User: The target is an RNA polymerase sigma-70 region 2 domain-containing protein from unclassified Thermotoga.

Target sequence: MKSRTERNELFMKYIPLMRSTASRFWKKYKKKIMSYEDLYQTICYLFLYAYELWDPERGKFGPHLKNVLEYKLKAMMKGEKAPRSKEYPFSFLKPKYTLKEEVG

Starting nanobody, numbered sequentially: QVQLVESGGGLVQAGGSLRLSCAASGSISSGDHMGWYRQAPGKQRDFLAVIVSERLKLYADSVKGRFTISRDNAKNTAYLQMNSLKVEDTAVYYCAAIPIYGDGPDYWGQGTQVTVSS

Co-folded model of the target and the binder:
């Protein structure tokens, strides 16, 4: 069932959820966030991550996406890096709120 | 009040190329999504491409590798470069702008006809 066509249809379908998630995190944490656009773009990358992890036999995509967004954004607000993704080279947090990580 | 104006459609032979433009006016943010859809006679409107940012562009499988979406934020204009056109690409092509802020509506252009002849 998983395909690029399905992923893109789901992306367009869930723009309202991504938008509302961005708004909530922006309102609560904006002092730490570079810009709303950086936050929203991060959420779009988290969508792609959520789709890669999604097992359709375990549940519907909507609740899965919502859980991934909440969990990962909260972790990133604490300074954790985004899930490893070559499409995701930046943090949405201002530098002084990003955890300093050493190689290894 | 947002207006989207498509241009660049027309008649082209199969294998040819066209570049569509979508000029946006009004209160569209440079961060809003811009995208392209098409509708052939008797069919549903199909998603083709959306540009989220220079680093995140999504394409329908039917056009990936042949079509390229791009955006000039200084001109508030999105483009769809269409190469290797096929007869089945014949459709009315629509530009859309999708806000990333708030709960405002999506915005649509009036459409531009693309006709691909064999």

Advisor: All structures and binding effects here are a model's predictions, not measurements.

User: What is the expected binding outcome of G102L?

Advisor: Probably diminished binding, so the starting design remains the running best. In CDR3, Gly102 makes a backbone hydrogen bond to the target's Arg19. Leucine rests against the target's Arg19 and Ser20 but loses that bond, perhaps because it needs glycine's flexibility.

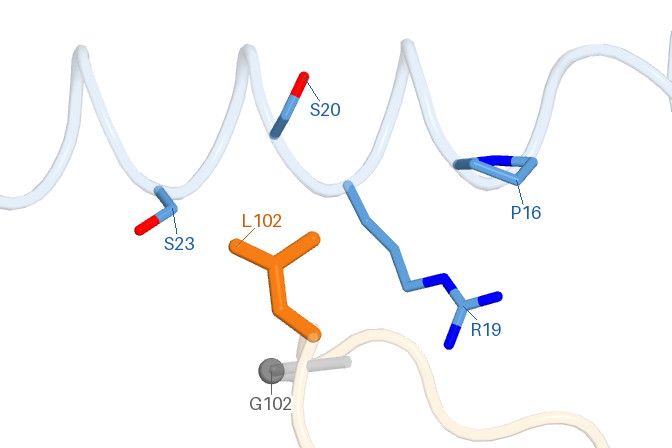
G102L near the target's Arg19 and Ser20, with the old side chain gray, the new one orange and target residues blue. In every panel, a dashed line is a polar contact in that particular model; the text counts only contacts that most of the models share.

User: Does L56V/Y101N loosen the binder's hold?

Advisor: Yes, the predicted hold is greatly reduced. In CDR2, Leu56 covers the target's Cys44, Tyr45 and Leu48, while the shorter valine reaches only Gln41 and Cys44. In CDR3, Asn101 gives up tyrosine's contact with the target's Tyr36. Either loss could be responsible.

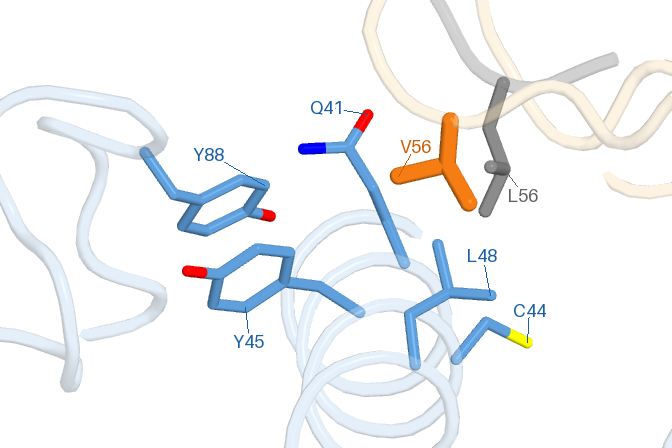
L56V near the target's Gln41, Cys44, Tyr45 and Leu48.

User: Should I expect I100N to boost binding?

Advisor: No, expect a steep decline. Ile100 in CDR3 lies against the target's Tyr36, Glu37 and Tyr40, with a backbone hydrogen bond to Tyr36. With asparagine the model cannot place the binder reliably, suggesting that this aromatic patch needs a nonpolar partner.

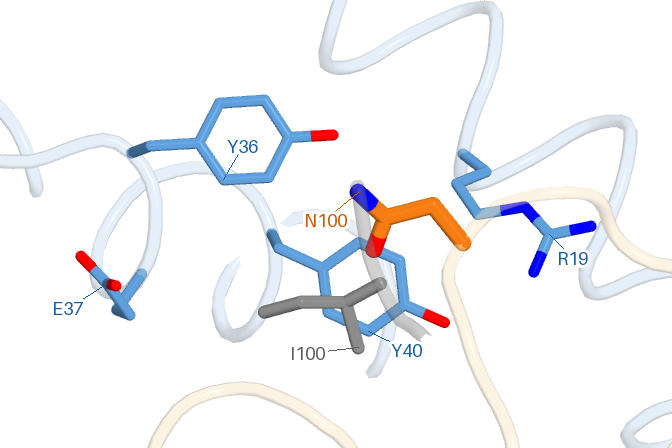
I100N overlaid on the earlier pose, near the target's Tyr36, Glu37 and Tyr40.

User: What is the expected outcome of L56Y/Y101R?

Advisor: Probably improved binding, and this candidate becomes the running best. Tyr56 keeps the contact with the target's Leu48, and its hydroxyl allows a hydrogen bond to Glu87. Arg101 still leans on the target's Tyr36 and brings positive charge near Glu37. Either mutation may supply the gain.

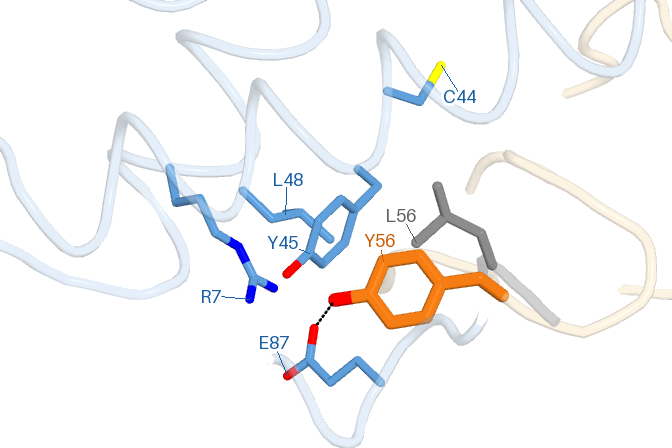
L56Y near the target's Leu48 and Glu87.

User: Does I98V/R101Y weaken the hold?

Advisor: Yes, the predicted hold is far weaker, with no dependable pose. Ile98 in CDR3 meets the target's Ile15, and Arg101 meets Tyr36. Tyr101 was tolerated in the starting design, which casts suspicion on the shorter Val98 without isolating it.

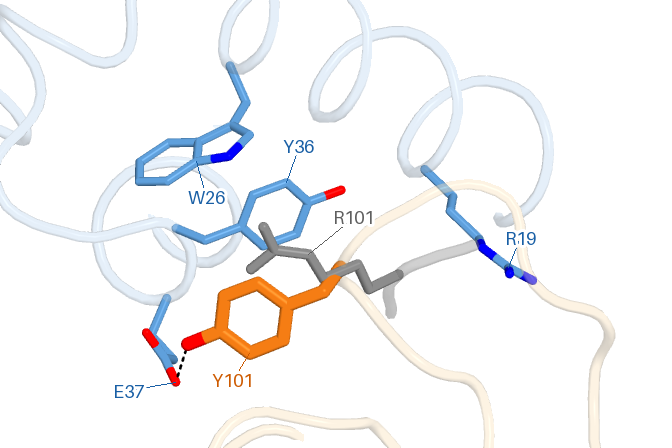
R101Y near the target's Tyr36 and Glu37.

User: Should I expect a boost from H33F/P99D?

Advisor: No, expect a large decline and an uncertain pose. His33 in CDR1 touches the target's Phe11 and hydrogen-bonds to Tyr40, while the backbone of Pro99 in CDR3 bonds to the target's Arg19. Phenylalanine may crowd the site, or losing proline may slacken the loop.

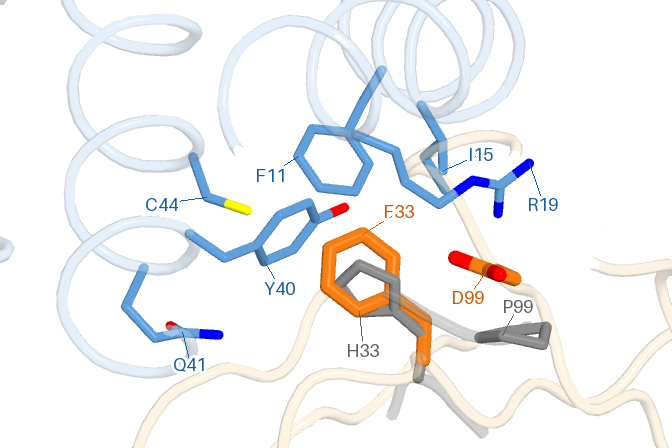
H33F/P99D overlaid on the earlier pose, near the target's Phe11, Arg19 and Tyr40.

User: What is the likely outcome of I98V/G104L?

Advisor: Probably much diminished binding, with no reliable placement. Valine again shortens the side chain facing the target's Ile15, and leucine adds bulk where Gly104 in CDR3 only grazes the target's Arg19. Both candidates with Val98 fare badly, though each has a second mutation.

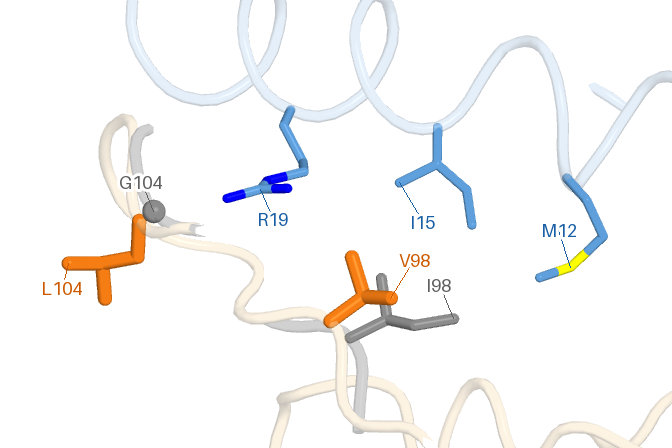
I98V/G104L near the target's Ile15 and Arg19.

User: Does H33I reduce the hold?

Advisor: No, the predicted hold becomes firmer, giving a new running best. Isoleucine gives up histidine's hydrogen bond but still contacts the target's Phe11 and Tyr40. The binder's Tyr56 also gains contacts with the target's Phe11 and Cys44, including a hydrogen bond to the Cys44 backbone. A good nonpolar fit apparently outweighs histidine's bond.

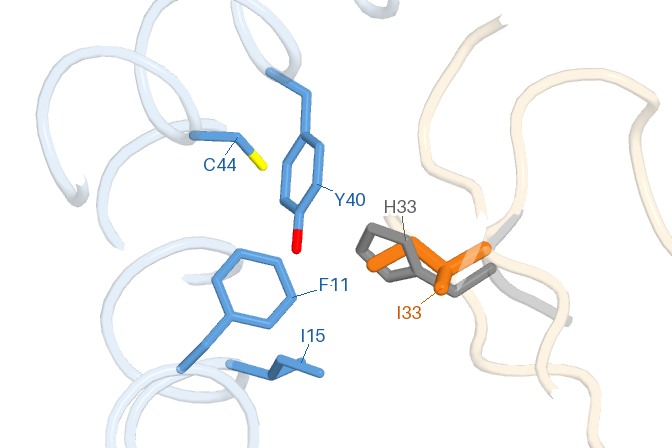
H33I near the target's Phe11 and Tyr40.

User: Should I expect R55T to boost binding?

Advisor: No, expect little change, so Arg55 stays. This CDR2 arginine only brushes the target's Tyr45. Threonine forms a hydrogen bond to it, which may be worth little if it merely replaces one to water.

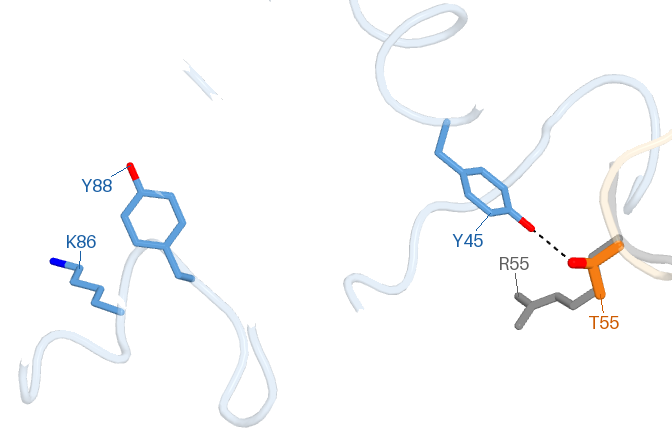
R55T near the target's Tyr45.

User: What is the expected outcome of V52Y/G102W?

Advisor: Probably much weaker binding, and the model settles on no pose. Val52 in CDR2 lightly touches the target's Phe11 and Cys44, where tyrosine may be too large. Tryptophan also replaces the glycine whose backbone bonds to the target's Arg19.

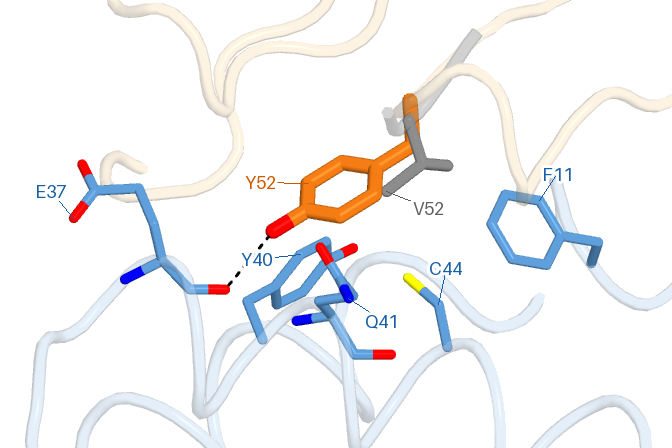
V52Y near the target's Phe11, Gln41 and Cys44.

User: Does G31H/P99R loosen the hold?

Advisor: Yes, the predicted hold is greatly reduced. In CDR1, His31 contacts the target's Glu37, which glycine hardly reached, but Ile33 loses the target's Phe11. Arg99 keeps the backbone bond to the target's Arg19, so the contacts explain little. Repulsion between the arginines or lost proline rigidity may contribute.

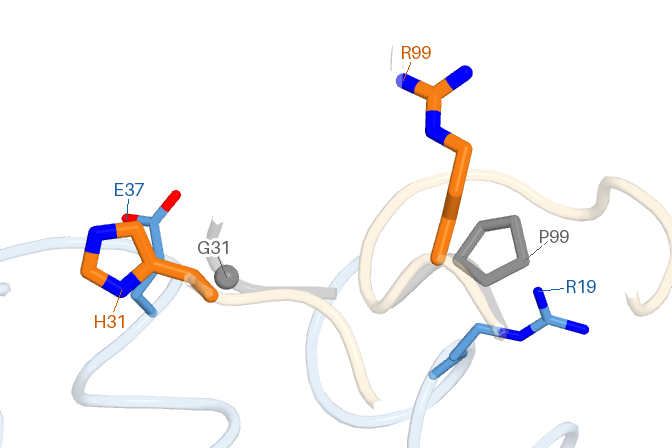
G31H/P99R near the target's Arg19 and Glu37.

User: Should I expect a boost from I33V/P99D?

Advisor: No, expect a sharp decline, with no trustworthy pose. Valine offers the target's Phe11 and Tyr40 less surface than isoleucine. Aspartate could complement the target's Arg19, yet candidates with either charge at binder position 99 fare badly, hinting that proline's shape matters.

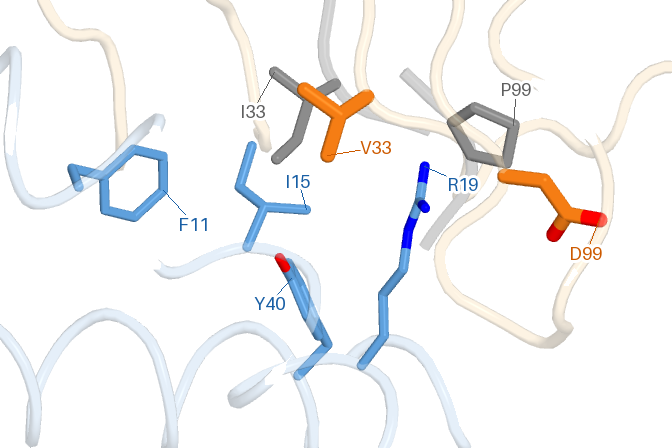
I33V/P99D near the target's Phe11, Arg19 and Tyr40.

User: What is the likely outcome of R55N/R101L?

Advisor: Probably much diminished binding, with the placement in doubt. In the running best, Arg101 contacts the target's Tyr36 and forms a salt bridge with Glu37, which leucine cannot do. That seems the likelier cause, since Arg55 scarcely meets the target and tolerated threonine.

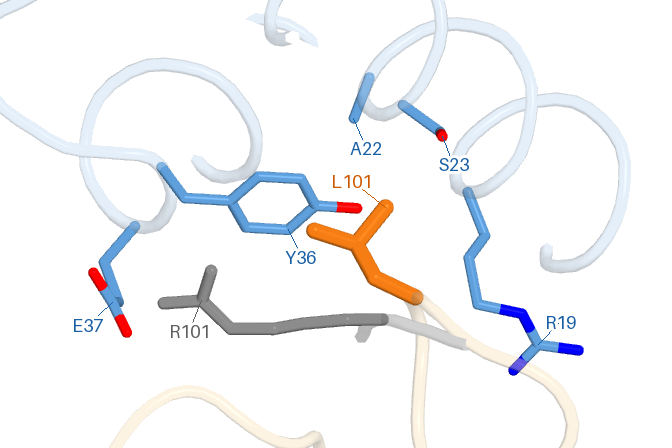
R101L overlaid on the earlier pose, near the target's Tyr36 and Glu37.

User: Does L58D/I100F reduce the hold?

Advisor: Yes, the predicted hold falls sharply and no convincing pose emerges. Aspartate puts a charge where Leu58 in CDR2 rests on the target's Phe11. Phenylalanine stays nonpolar but may not fit isoleucine's place against the target's Tyr36 and Tyr40.

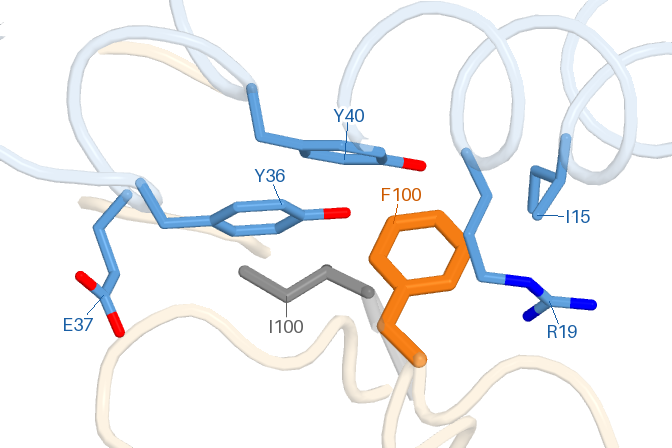
I100F overlaid on the earlier pose, near the target's Tyr36, Glu37 and Tyr40.

User: Should I expect Y59G/G102D to boost binding?

Advisor: No, expect a decline. Gly59 in CDR2 keeps tyrosine's backbone hydrogen bond to the target's Asn8. Asp102 loses glycine's bond to the target's Arg19, as leucine did, and a new salt bridge from the binder's Asp103 to Arg19 apparently does not compensate.

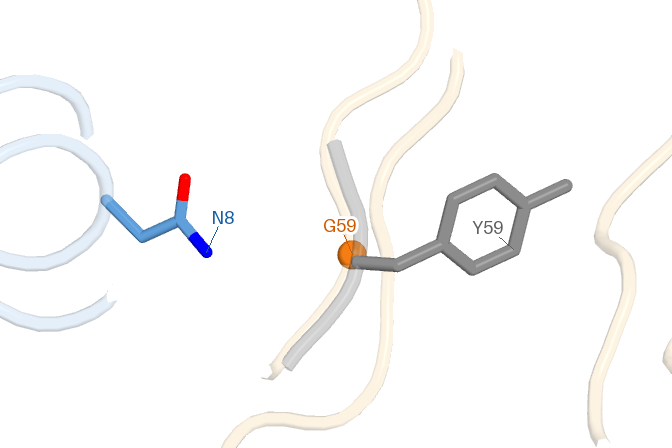
Y59G near the target's Asn8.

User: What is the expected outcome of I100D/R101V?

Advisor: Probably much weaker binding, in a different pose. Both residues leave the target's Tyr36 and Glu37. Asp100 instead meets the target's Arg4 and forms a salt bridge with Arg7, while Val101 meets Asn8 and Phe11. Removing both a nonpolar anchor and a charge pair plausibly dislodges the loop.

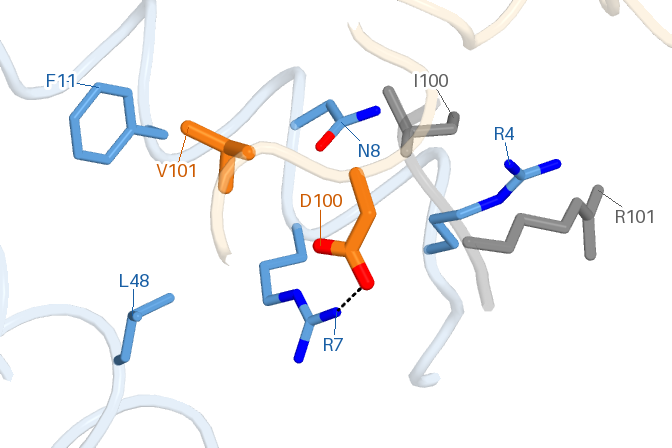
I100D/R101V near the target's Arg4, Arg7, Asn8 and Phe11, with the earlier binder overlaid on this candidate's pose.

User: Does V50K/Y56W weaken the hold?

Advisor: Yes, the predicted hold is far weaker, and the pose is unresolved. Lysine brings a charge where Val50 in CDR2 touches the target's nonpolar Met12. Tryptophan may overfill Tyr56's site among the target's Phe11, Cys44, Tyr45 and Leu48, and lacks the hydroxyl suited to bonding with the Cys44 backbone.

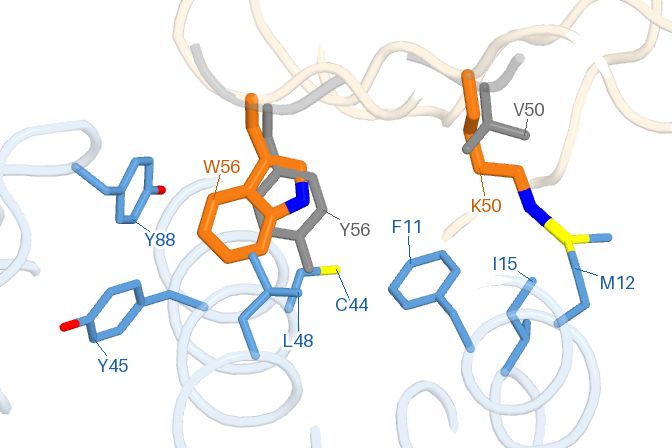
V50K/Y56W near the target's Met12, Cys44, Tyr45 and Leu48.

User: Should I expect a boost from V52I/Y56L?

Advisor: Yes, a boost is likely, and this becomes the running best. Ile52 sits against the target's Phe11, Gln41 and Cys44, where valine made only glancing contact. Leu56 gives up tyrosine's hydrogen bond and lies on the target's Gln41 and Tyr45, while the binder's Val50 loses the target's Met12. The two new side chains may share the space better, though neither is tested alone.

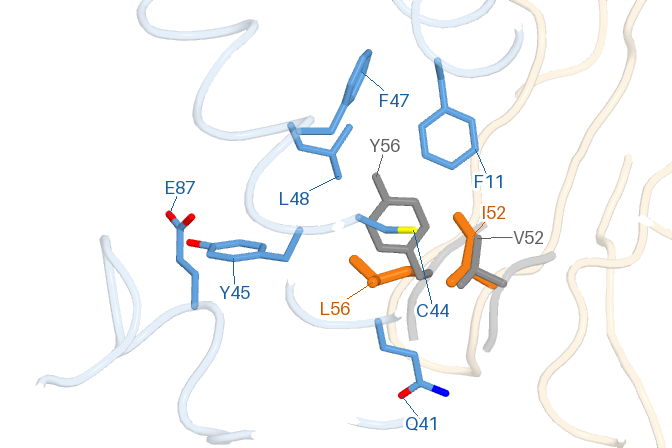
V52I/Y56L near the target's Phe11, Gln41, Cys44 and Tyr45.

User: What is the expected outcome of Y59F/D103G?

Advisor: Probably unchanged binding, so neither mutation is kept. Phe59 preserves the backbone bond to the target's Asn8, which needs no hydroxyl. Gly103 loses only aspartate's faint contact with the target's Arg19, and the binder's Ile52 slips off the target's Gln41 at no evident cost.

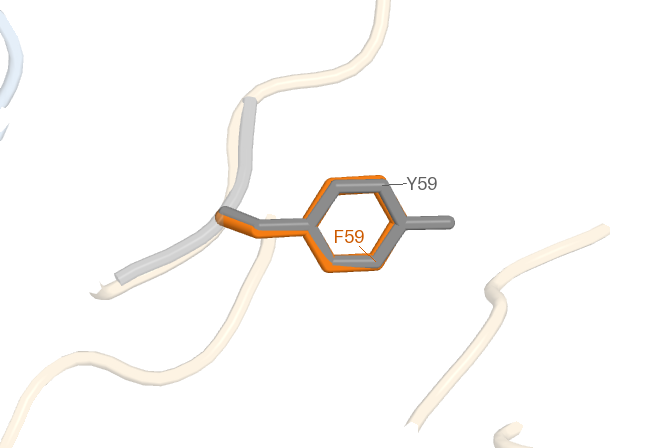
Y59F, with no target residue close enough to be drawn.

User: Which design is best overall, and what does this target want?

Advisor: The best carries H33I/V52I/Y101R, with position 56 back at leucine. It is predicted to bind far better than the start, with a confidently modelled interface.

Final sequence: QVQLVESGGGLVQAGGSLRLSCAASGSISSGDIMGWYRQAPGKQRDFLAVIISERLKLYADSVKGRFTISRDNAKNTAYLQMNSLKVEDTAVYYCAAIPIRGDGPDYWGQGTQVTVSS

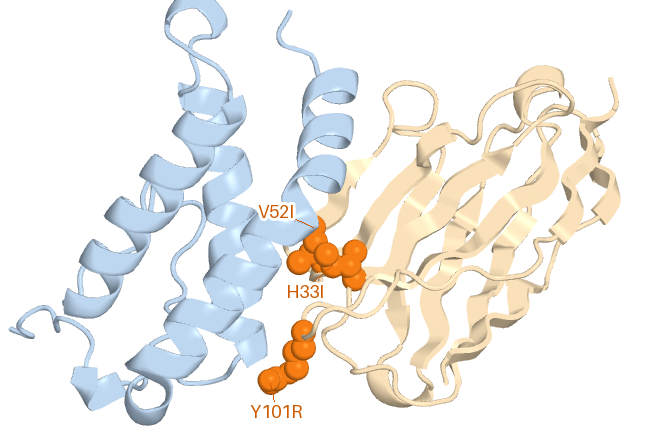
The final complex, with the target pale blue, the binder pale orange and side chains that differ from the start as orange spheres.

The predictions favor medium-sized nonpolar side chains against the target's helices: Ile33 on Phe11 and Tyr40, Ile52 on Phe11, Gln41 and Cys44, Leu56 on Gln41 and Tyr45, Leu58 on Phe11, Ile98 on Ile15, and Ile100 on Tyr36 and Tyr40. Among these, only positions 33 and 100 are tested by single mutations.

They also favor keeping the binder's Pro99 and Gly102, whose backbones bond to the target's Arg19, and Arg101 beside the target's Tyr36 and Glu37. In the unmutated framework, Phe47 contacts the target's Asn8 and Met12, and Asp61 pairs with Arg4. Binder positions 55, 59 and 103 appear more forgiving.

The predictions argue against polar or charged residues at the nonpolar contacts, trimming isoleucines to valine, and crowding the interface with larger rings, although most of that evidence comes from paired mutations.